The target was a BPSL0067 family protein from Duganella.

Target sequence: MEYRYKGSLAALENAAPVGDGGSVALVCHYAGAPATAVWRPGPRVLDALRVWPGTAIATFAAPTAGYTPMQGQCAALFLAAGPPDAEGRPSYIVILEQAPQQRIQPRIVRRYTPQQVKGLRLADCDNAEAYYLIR

Starting minibinder sequence: SELFEFLLFLALNIYQLFQFLLKKSPGQISDELKRYYKEYLKLAKKMKKAEDNGEEIDEKDIKELEEYSKIIDKRIDEIAEKQ

Structure prediction before any mutation:
């Protein structure tokens, strides 16, 4: 089962954060996602055939892991994928996110190789490869 | 239909990318790109109307929509890389 916000995503841009202002609160409030304890990773966003705008997504440290509410992990509403590369995979996605003391805003999240992740010390939230649909 | 759902998905995805770029890089969006986007939306609406009426979707329109999508996606990607 997918969790998806079906209202106006444009109306959410620059809105005040909801709940505690954390990323999880955004998807629970707007997409109706349950408490994080029951989240499981669905399809990887970059591998999914279709991800509808407003779909709740989150980072998972591993395909078999549950969600860990810690620094470097986050949830967001999916907005769009960039054009697919030669292998049919987007090189970036655009998400709608919130953070404490920030308004709800879109962010581009690029795809990185494992070597780039290690070399740049990227968190899962900064890497499009780490995002999955929330199941 | 499965084809219609795919076309709707493409239209929504392009809409979201276009709105993002309008806010982040408005000066990079040429009048020509706006015209391609308008033609893309016109074709998508025509195809939705045909589907709603139980009519067959014209294969020429499908190919034209795919060509517009490709042009729009390439230009959007170029603009996004300049951020």
């Amino acid at each position: 089962m997918e969790y998806r916000y079906k209202g106006s995503l444009a109306a959410l841009e620059n809105a005040a954060p909801v709940g505690d202002g954390g990323s999880v609160a955004l998807v629970c409030h707007y997409a109706g996602a349950p408490a994080t304890a029951v989240w499981r990773p669905g399809p990887r966003v970059l591998d999914a055939l279709r991800v509808w705008p407003g779909t709740a997504i989150a980072t998972f440290a591993a395909p078999t892991a549950g969600y860990t509410p810690m620094q470097g992990q986050c949830a967001a509403l999916f907005l769009a994928a960039g054009p697919p590369d030669a292998e049919g995979r987007p090189s970036y996605i655009v998400i709608l996110e919130q953070a404490p003391q920030q308004r709800i805003q879109p962010r581009i999240v690029r795809r990185y190789t494992p070597q780039q992740v290690k070399g740049l010390r990227l968190a899962d939230c900064d890497n499009a490869e780490a995002y999955y649909l929330i199941r | 239909s499965e084809l219609f759902e795919f076309l709707l998905f493409l239209a929504l995805n392009i809409y979201q990318l276009f709105q993002f770029l309008l806010k982040k890089s408005p000066g990079q969006i040429s009048d020509e790109l706006k015209r391609y986007y308008k033609e893309y939306l016109k074709l998508a609406k025509k195809m939705k109307k045909a589907e709603d009426n139980g009519e067959e979707i014209d294969e020429k329109d499908i190919k034209e929509l795919e060509e517009y999508s490709k042009i729009i996606d390439k230009r959007i990607d170029e603009i996004a890389e300049k951020q």

Every structure and every effect on binding described here was predicted by computation, and none was measured.

The first mutant, Asn13Ile in helix 1 of the binder, decreased predicted affinity. The swap replaced a polar amide with a branched hydrocarbon. Neither the starting design nor the mutant could be placed reliably on the target, so no particular contact could account for the decrease.

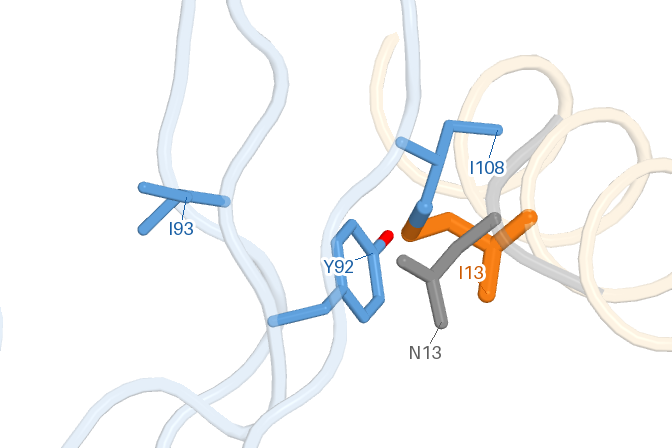
Asn13Ile near target Tyr92, Ile93 and Ile108, with the old binder laid onto the new pose, the old side chain in gray, the new one in orange and target residues in blue. Throughout, dashed lines are the polar contacts of just the one model drawn; some don't hold up in repeat predictions, and the text doesn't count them.

Phe9Asn, also in helix 1, lowered predicted affinity relative to the starting design. A large aromatic side chain gave way to a small polar one, but the binder's position was uncertain both before and after, which left the cause open.

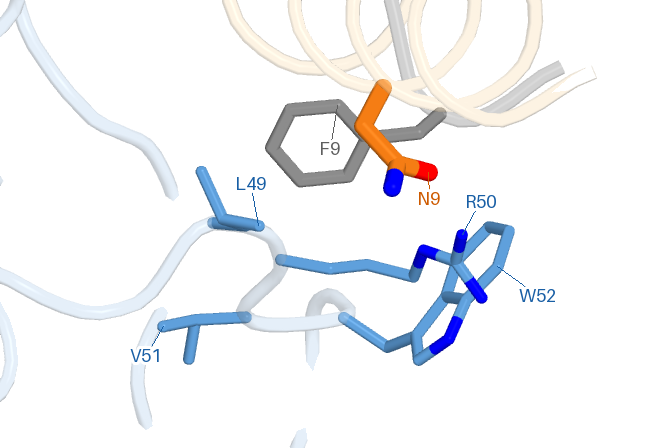
Phe9Asn beside target Leu49, Arg50, Val51 and Trp52.

Predicted affinity also fell with Glu2Ile. This swap removed a negative charge near the binder's amino terminus and added nonpolar surface. Again there was no dependable model of the complex to interpret, and the starting design remained the best design so far.

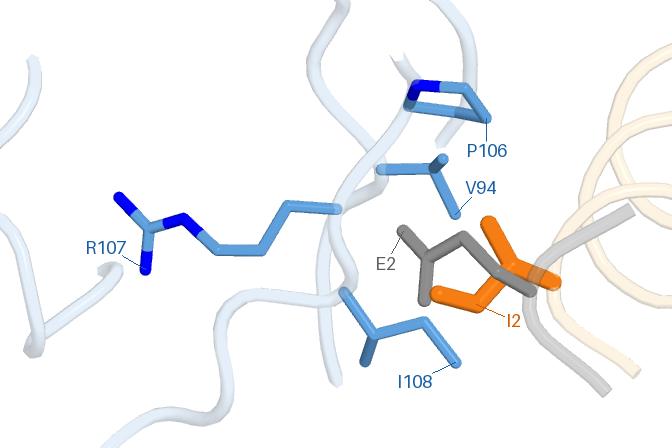
Glu2Ile near target Val94, Pro106, Arg107 and Ile108, with the old binder superimposed on the new pose.

Gln19Arg increased predicted affinity and was carried forward. With glutamine at this helix 1 position, the binder had lacked a well-defined placement. With arginine it acquired one, in which the new side chain lay against target Ala10 and formed a salt bridge with target Glu13. Arginine combines a long aliphatic stem with a positively charged tip, and pairing that tip with the target's carboxylate probably helped to fix the helix in one orientation.

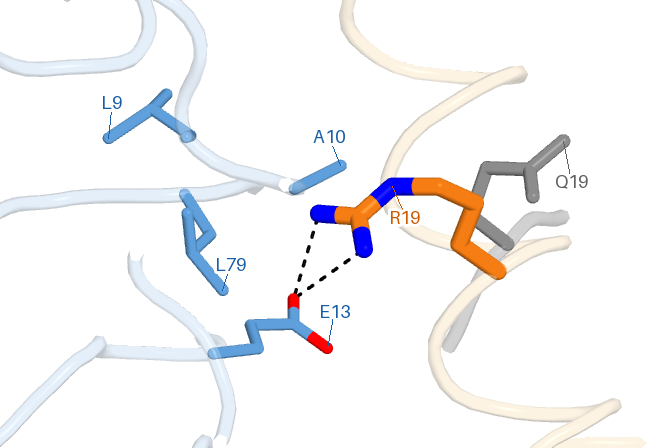
Gln19Arg with target Leu9, Ala10, Glu13 and Leu79.

On the Arg19 design, Phe9Ile left predicted affinity essentially unchanged and was not kept. The phenylalanine had touched Arg50, Val51 and Trp52 in a target loop, whereas isoleucine reached Arg50 and Trp52 but not Val51. A smaller aliphatic group apparently served about as well here as the aromatic ring.

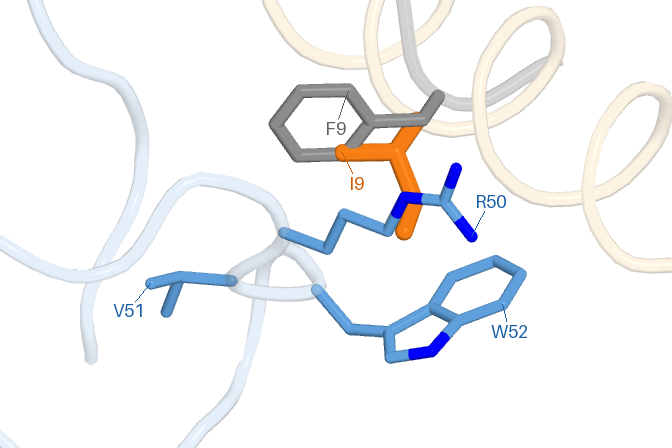
Phe9Ile beside target Arg50, Val51 and Trp52.

Ala80Val, in helix 3 of the binder, raised predicted affinity. The alanine had taken part only through a backbone hydrogen bond to target Arg110. Valine preserved that bond and also met target Tyr92 and Ile108, both in strands. Its extra methyl groups plausibly covered nonpolar surface that alanine was too short to reach. Val80 joined Arg19 in the best design so far.

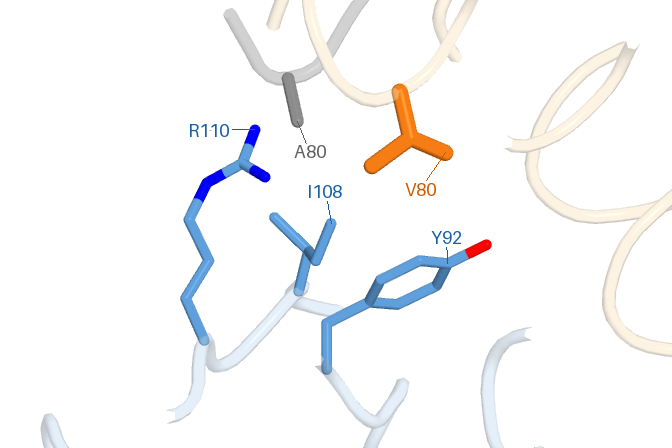
The binder's Ala80Val swap with target Tyr92, Ile108 and Arg110.

A decrease in predicted affinity followed Asn13Gln. The binder's asparagine had rested against target Ala80 and hydrogen-bonded to the backbone of target Ala81. Glutamine did the same, so the contacts did not explain the difference. One possibility is that the longer, more flexible side chain paid a higher price to hold its amide in the same place.

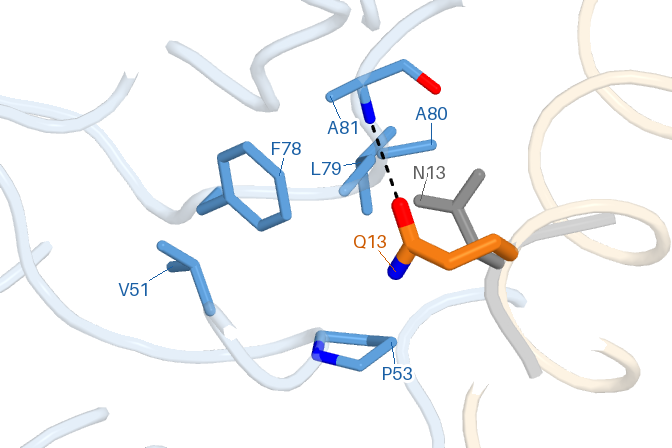
Asn13Gln among target Pro53, Phe78, Leu79, Ala80 and Ala81.

Asn13Ile, now made on the design carrying Arg19 and Val80, again reduced predicted affinity. Isoleucine kept the contact with target Ala80 and added target Pro53 and Phe78, but its side chain could not hydrogen-bond to the Ala81 backbone. Broader nonpolar contact was apparently a poor exchange. Taken with the glutamine mutant, this suggested that the site favored both the polarity and the short reach of asparagine.

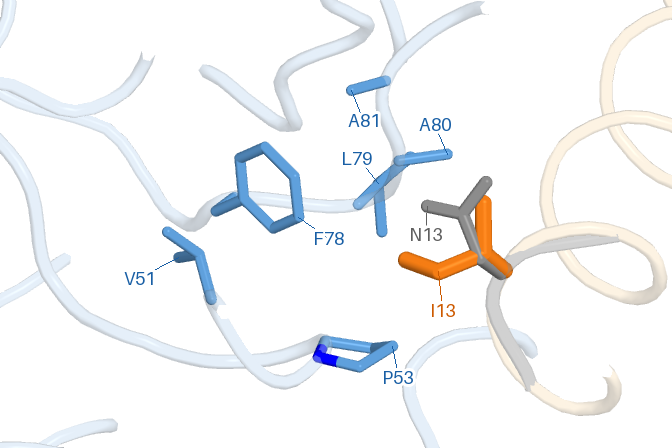
Asn13Ile among target Pro53, Phe78, Leu79, Ala80 and Ala81.

Phe6Trp made no appreciable difference to predicted affinity. At this helix 1 position, either ring leaned against target Arg50, and the larger indole found no additional partner. Aromatic faces commonly associate with arginine side chains, and phenylalanine seemed already large enough for the purpose. Phe6 stayed.

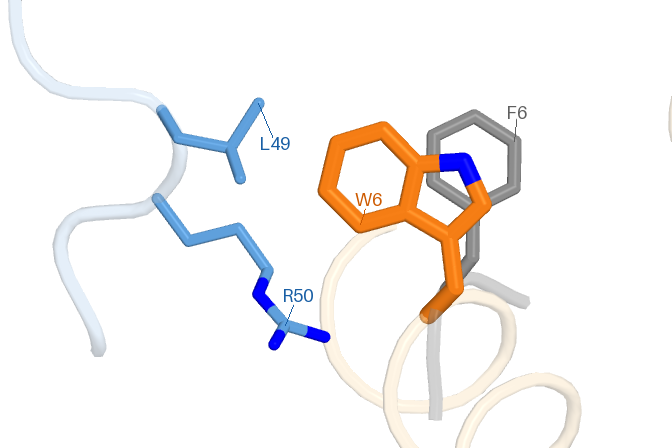
Phe6Trp next to target Leu49 and Arg50.

Predicted affinity dropped sharply with Asp77Ile in helix 3. Both aspartate and isoleucine contacted target Pro83, so the size of the loss was not evident from the contacts. Removing the charge, or placing a beta-branched side chain in the helix, may have disturbed the binder itself. A nonpolar neighbor on the target was not enough to make a nonpolar swap favorable.

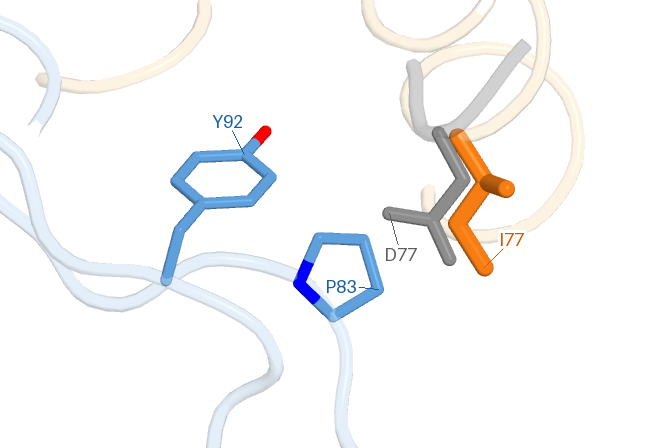
Asp77Ile with target Pro83 and Tyr92.

With Phe20Tyr, predicted affinity held about level. Phe20, in helix 1, had sat against target Val94 and Pro106. Tyrosine retained both and extended to target Ile108, while binder Lys23 gained a contact with Pro106. These additions brought no clear benefit, suggesting that the ring common to both residues did most of the work. Phenylalanine was retained.

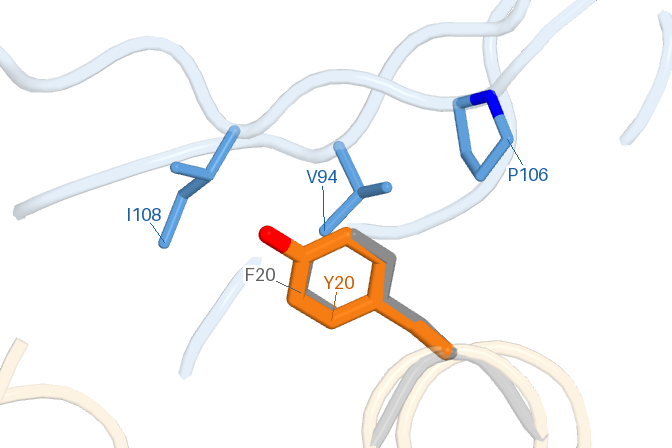
Phe20Tyr against target Val94, Pro106 and Ile108.

Gln83Leu, at the binder's carboxyl terminus, increased predicted affinity. Glutamine had only grazed target Arg110, and leucine did no more, so direct contact offered no explanation. An indirect effect on the end of helix 3 was conceivable, since leucine favors helical structure. The best design so far now carried Arg19, Val80 and Leu83.

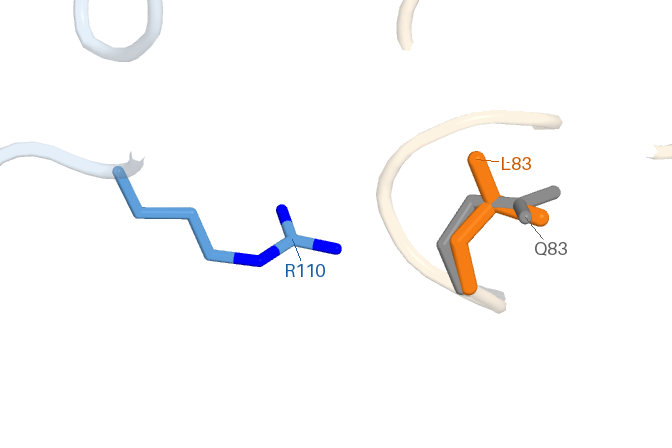
Gln83Leu near target Arg110.

Phe20Glu caused a large decrease in predicted affinity. In the best design so far, the phenylalanine covered target Val94, Pro106 and Ile108, but with glutamate the binder could no longer be positioned with confidence. Burying a carboxylate against these hydrocarbon side chains would strip it of water without supplying a partner charge. Since tyrosine had been tolerated, the likely reading was that a ring on this patch anchored the interface.

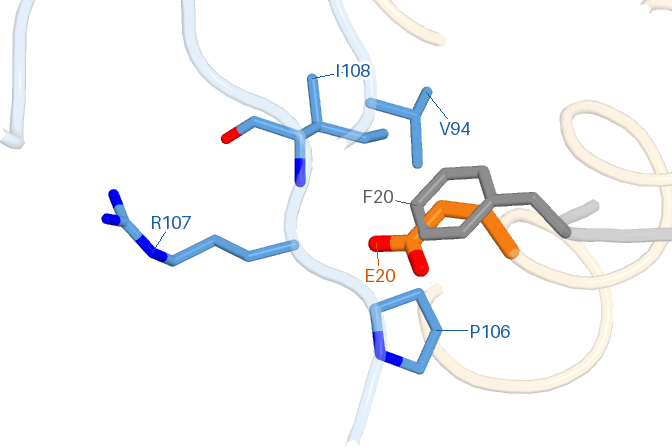
Phe20Glu with target Val94, Pro106, Arg107 and Ile108.

Leu17His, in helix 1, also lowered predicted affinity steeply. Leucine had nestled against target Ala80 and Ala81. Histidine touched target Ala80 and Tyr92 and made hydrogen bonds to Tyr92 and the Ala81 backbone, while a salt bridge appeared between binder Glu2 and target Arg50. Hydrogen bonds at an interface largely replace those made with water, and these probably failed to repay the burial of a polar ring where leucine had fitted.

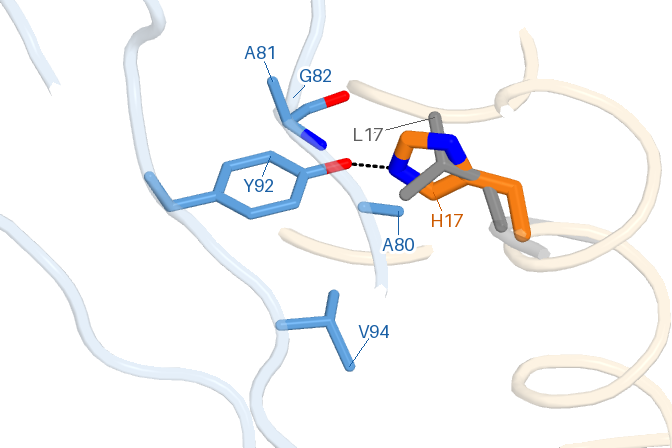
Leu17His among target Ala80, Ala81, Gly82, Tyr92 and Val94.

Phe9Ile, repeated on the design that now included Val80 and Leu83, raised predicted affinity and was kept. Locally the change was as before: isoleucine held on to target Arg50 and Trp52 and gave up Val51. Elsewhere, binder Ile76 gained contact with target Pro83, while binder Val80 lost both its contact with target Ile108 and its backbone hydrogen bond to target Arg110. Because the same swap had earlier been neutral, its benefit seemed to depend on the surrounding sequence, perhaps through a small shift in how helix 3 met the target.

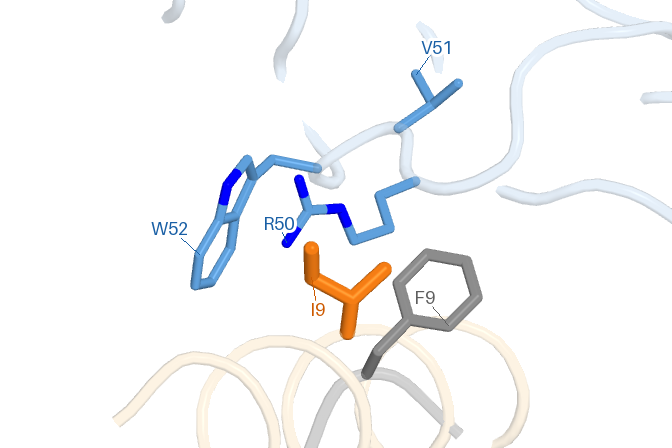
Phe9Ile with target Arg50, Val51 and Trp52.

Phe18Tyr decreased predicted affinity. Neither residue at this helix 1 position made a persistent contact with the target. In helix 3, however, binder Ile76 parted from target Pro83, and Val80 regained its backbone hydrogen bond to target Arg110. The added hydroxyl presumably acted indirectly, possibly by altering how the binder's helices fitted together.

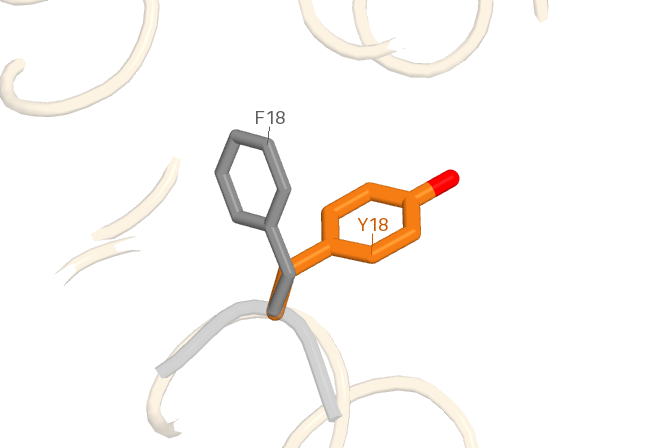
Phe18Tyr in the binder, with no target residue near enough to be drawn.

Predicted affinity went down with Arg19Lys. Lysine preserved the salt bridge to target Glu13 but lacked arginine's contact with target Ala10. As in the preceding mutant, binder Ile76 left target Pro83 and the Val80 backbone bond to target Arg110 returned. Arginine had now outperformed both glutamine and lysine, which implied that its reach and broad guanidinium group mattered along with its charge.

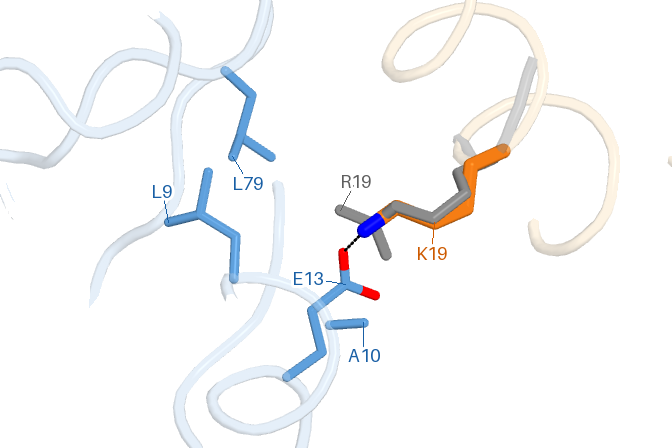
Arg19Lys with target Leu9, Ala10, Glu13 and Leu79.

The best design overall was Phe9Ile+Gln19Arg+Ala80Val+Gln83Leu. Its predicted affinity was far higher than that of the starting design, and its interface was modelled with confidence.

Final sequence: SELFEFLLILALNIYQLFRFLLKKSPGQISDELKRYYKEYLKLAKKMKKAEDNGEEIDEKDIKELEEYSKIIDKRIDEIVEKL

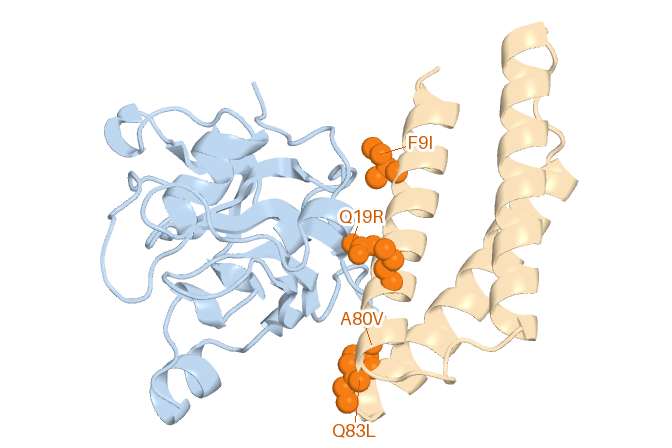
The whole final complex, with the target in pale blue, the binder in pale orange and the side chains that differ from the start as orange spheres.

For this target, the predictions favored a binder whose first helix laid nonpolar side chains across the site, with a few closely matched polar groups among them. Binder position 20 called for an aromatic ring over target Val94, Pro106 and Ile108, and position 17 for a nonpolar residue such as leucine against target Ala80 and Ala81. The target loop from Arg50 to Trp52 accepted either phenylalanine or tryptophan at binder position 6 and a hydrophobic residue at position 9, where isoleucine matched or exceeded phenylalanine. The preferred polar residues were binder Asn13, bonded to the backbone of target Ala81, and binder Arg19, paired with target Glu13. Binder Glu5 and Lys23 formed further salt bridges to target Arg50 and Glu13, respectively, and binder Leu8, Leu12 and Gln16 lined the surface around target Trp52 and Pro53, although none of these positions was varied.

On the helix 3 side, the predictions favored valine at binder position 80 against target Tyr92, and aspartate at position 77, which joined binder Asp73 and Ile76 around target Pro83. A terminal leucine was also preferred, for reasons that remained unclear. The changes most strongly disfavored were a carboxylate at binder position 20, a polar ring at 17 and isoleucine at 77. Even the conservative swaps Asn13Gln, Phe18Tyr and Arg19Lys cost predicted affinity, and additional contacts alone were no assurance of a gain.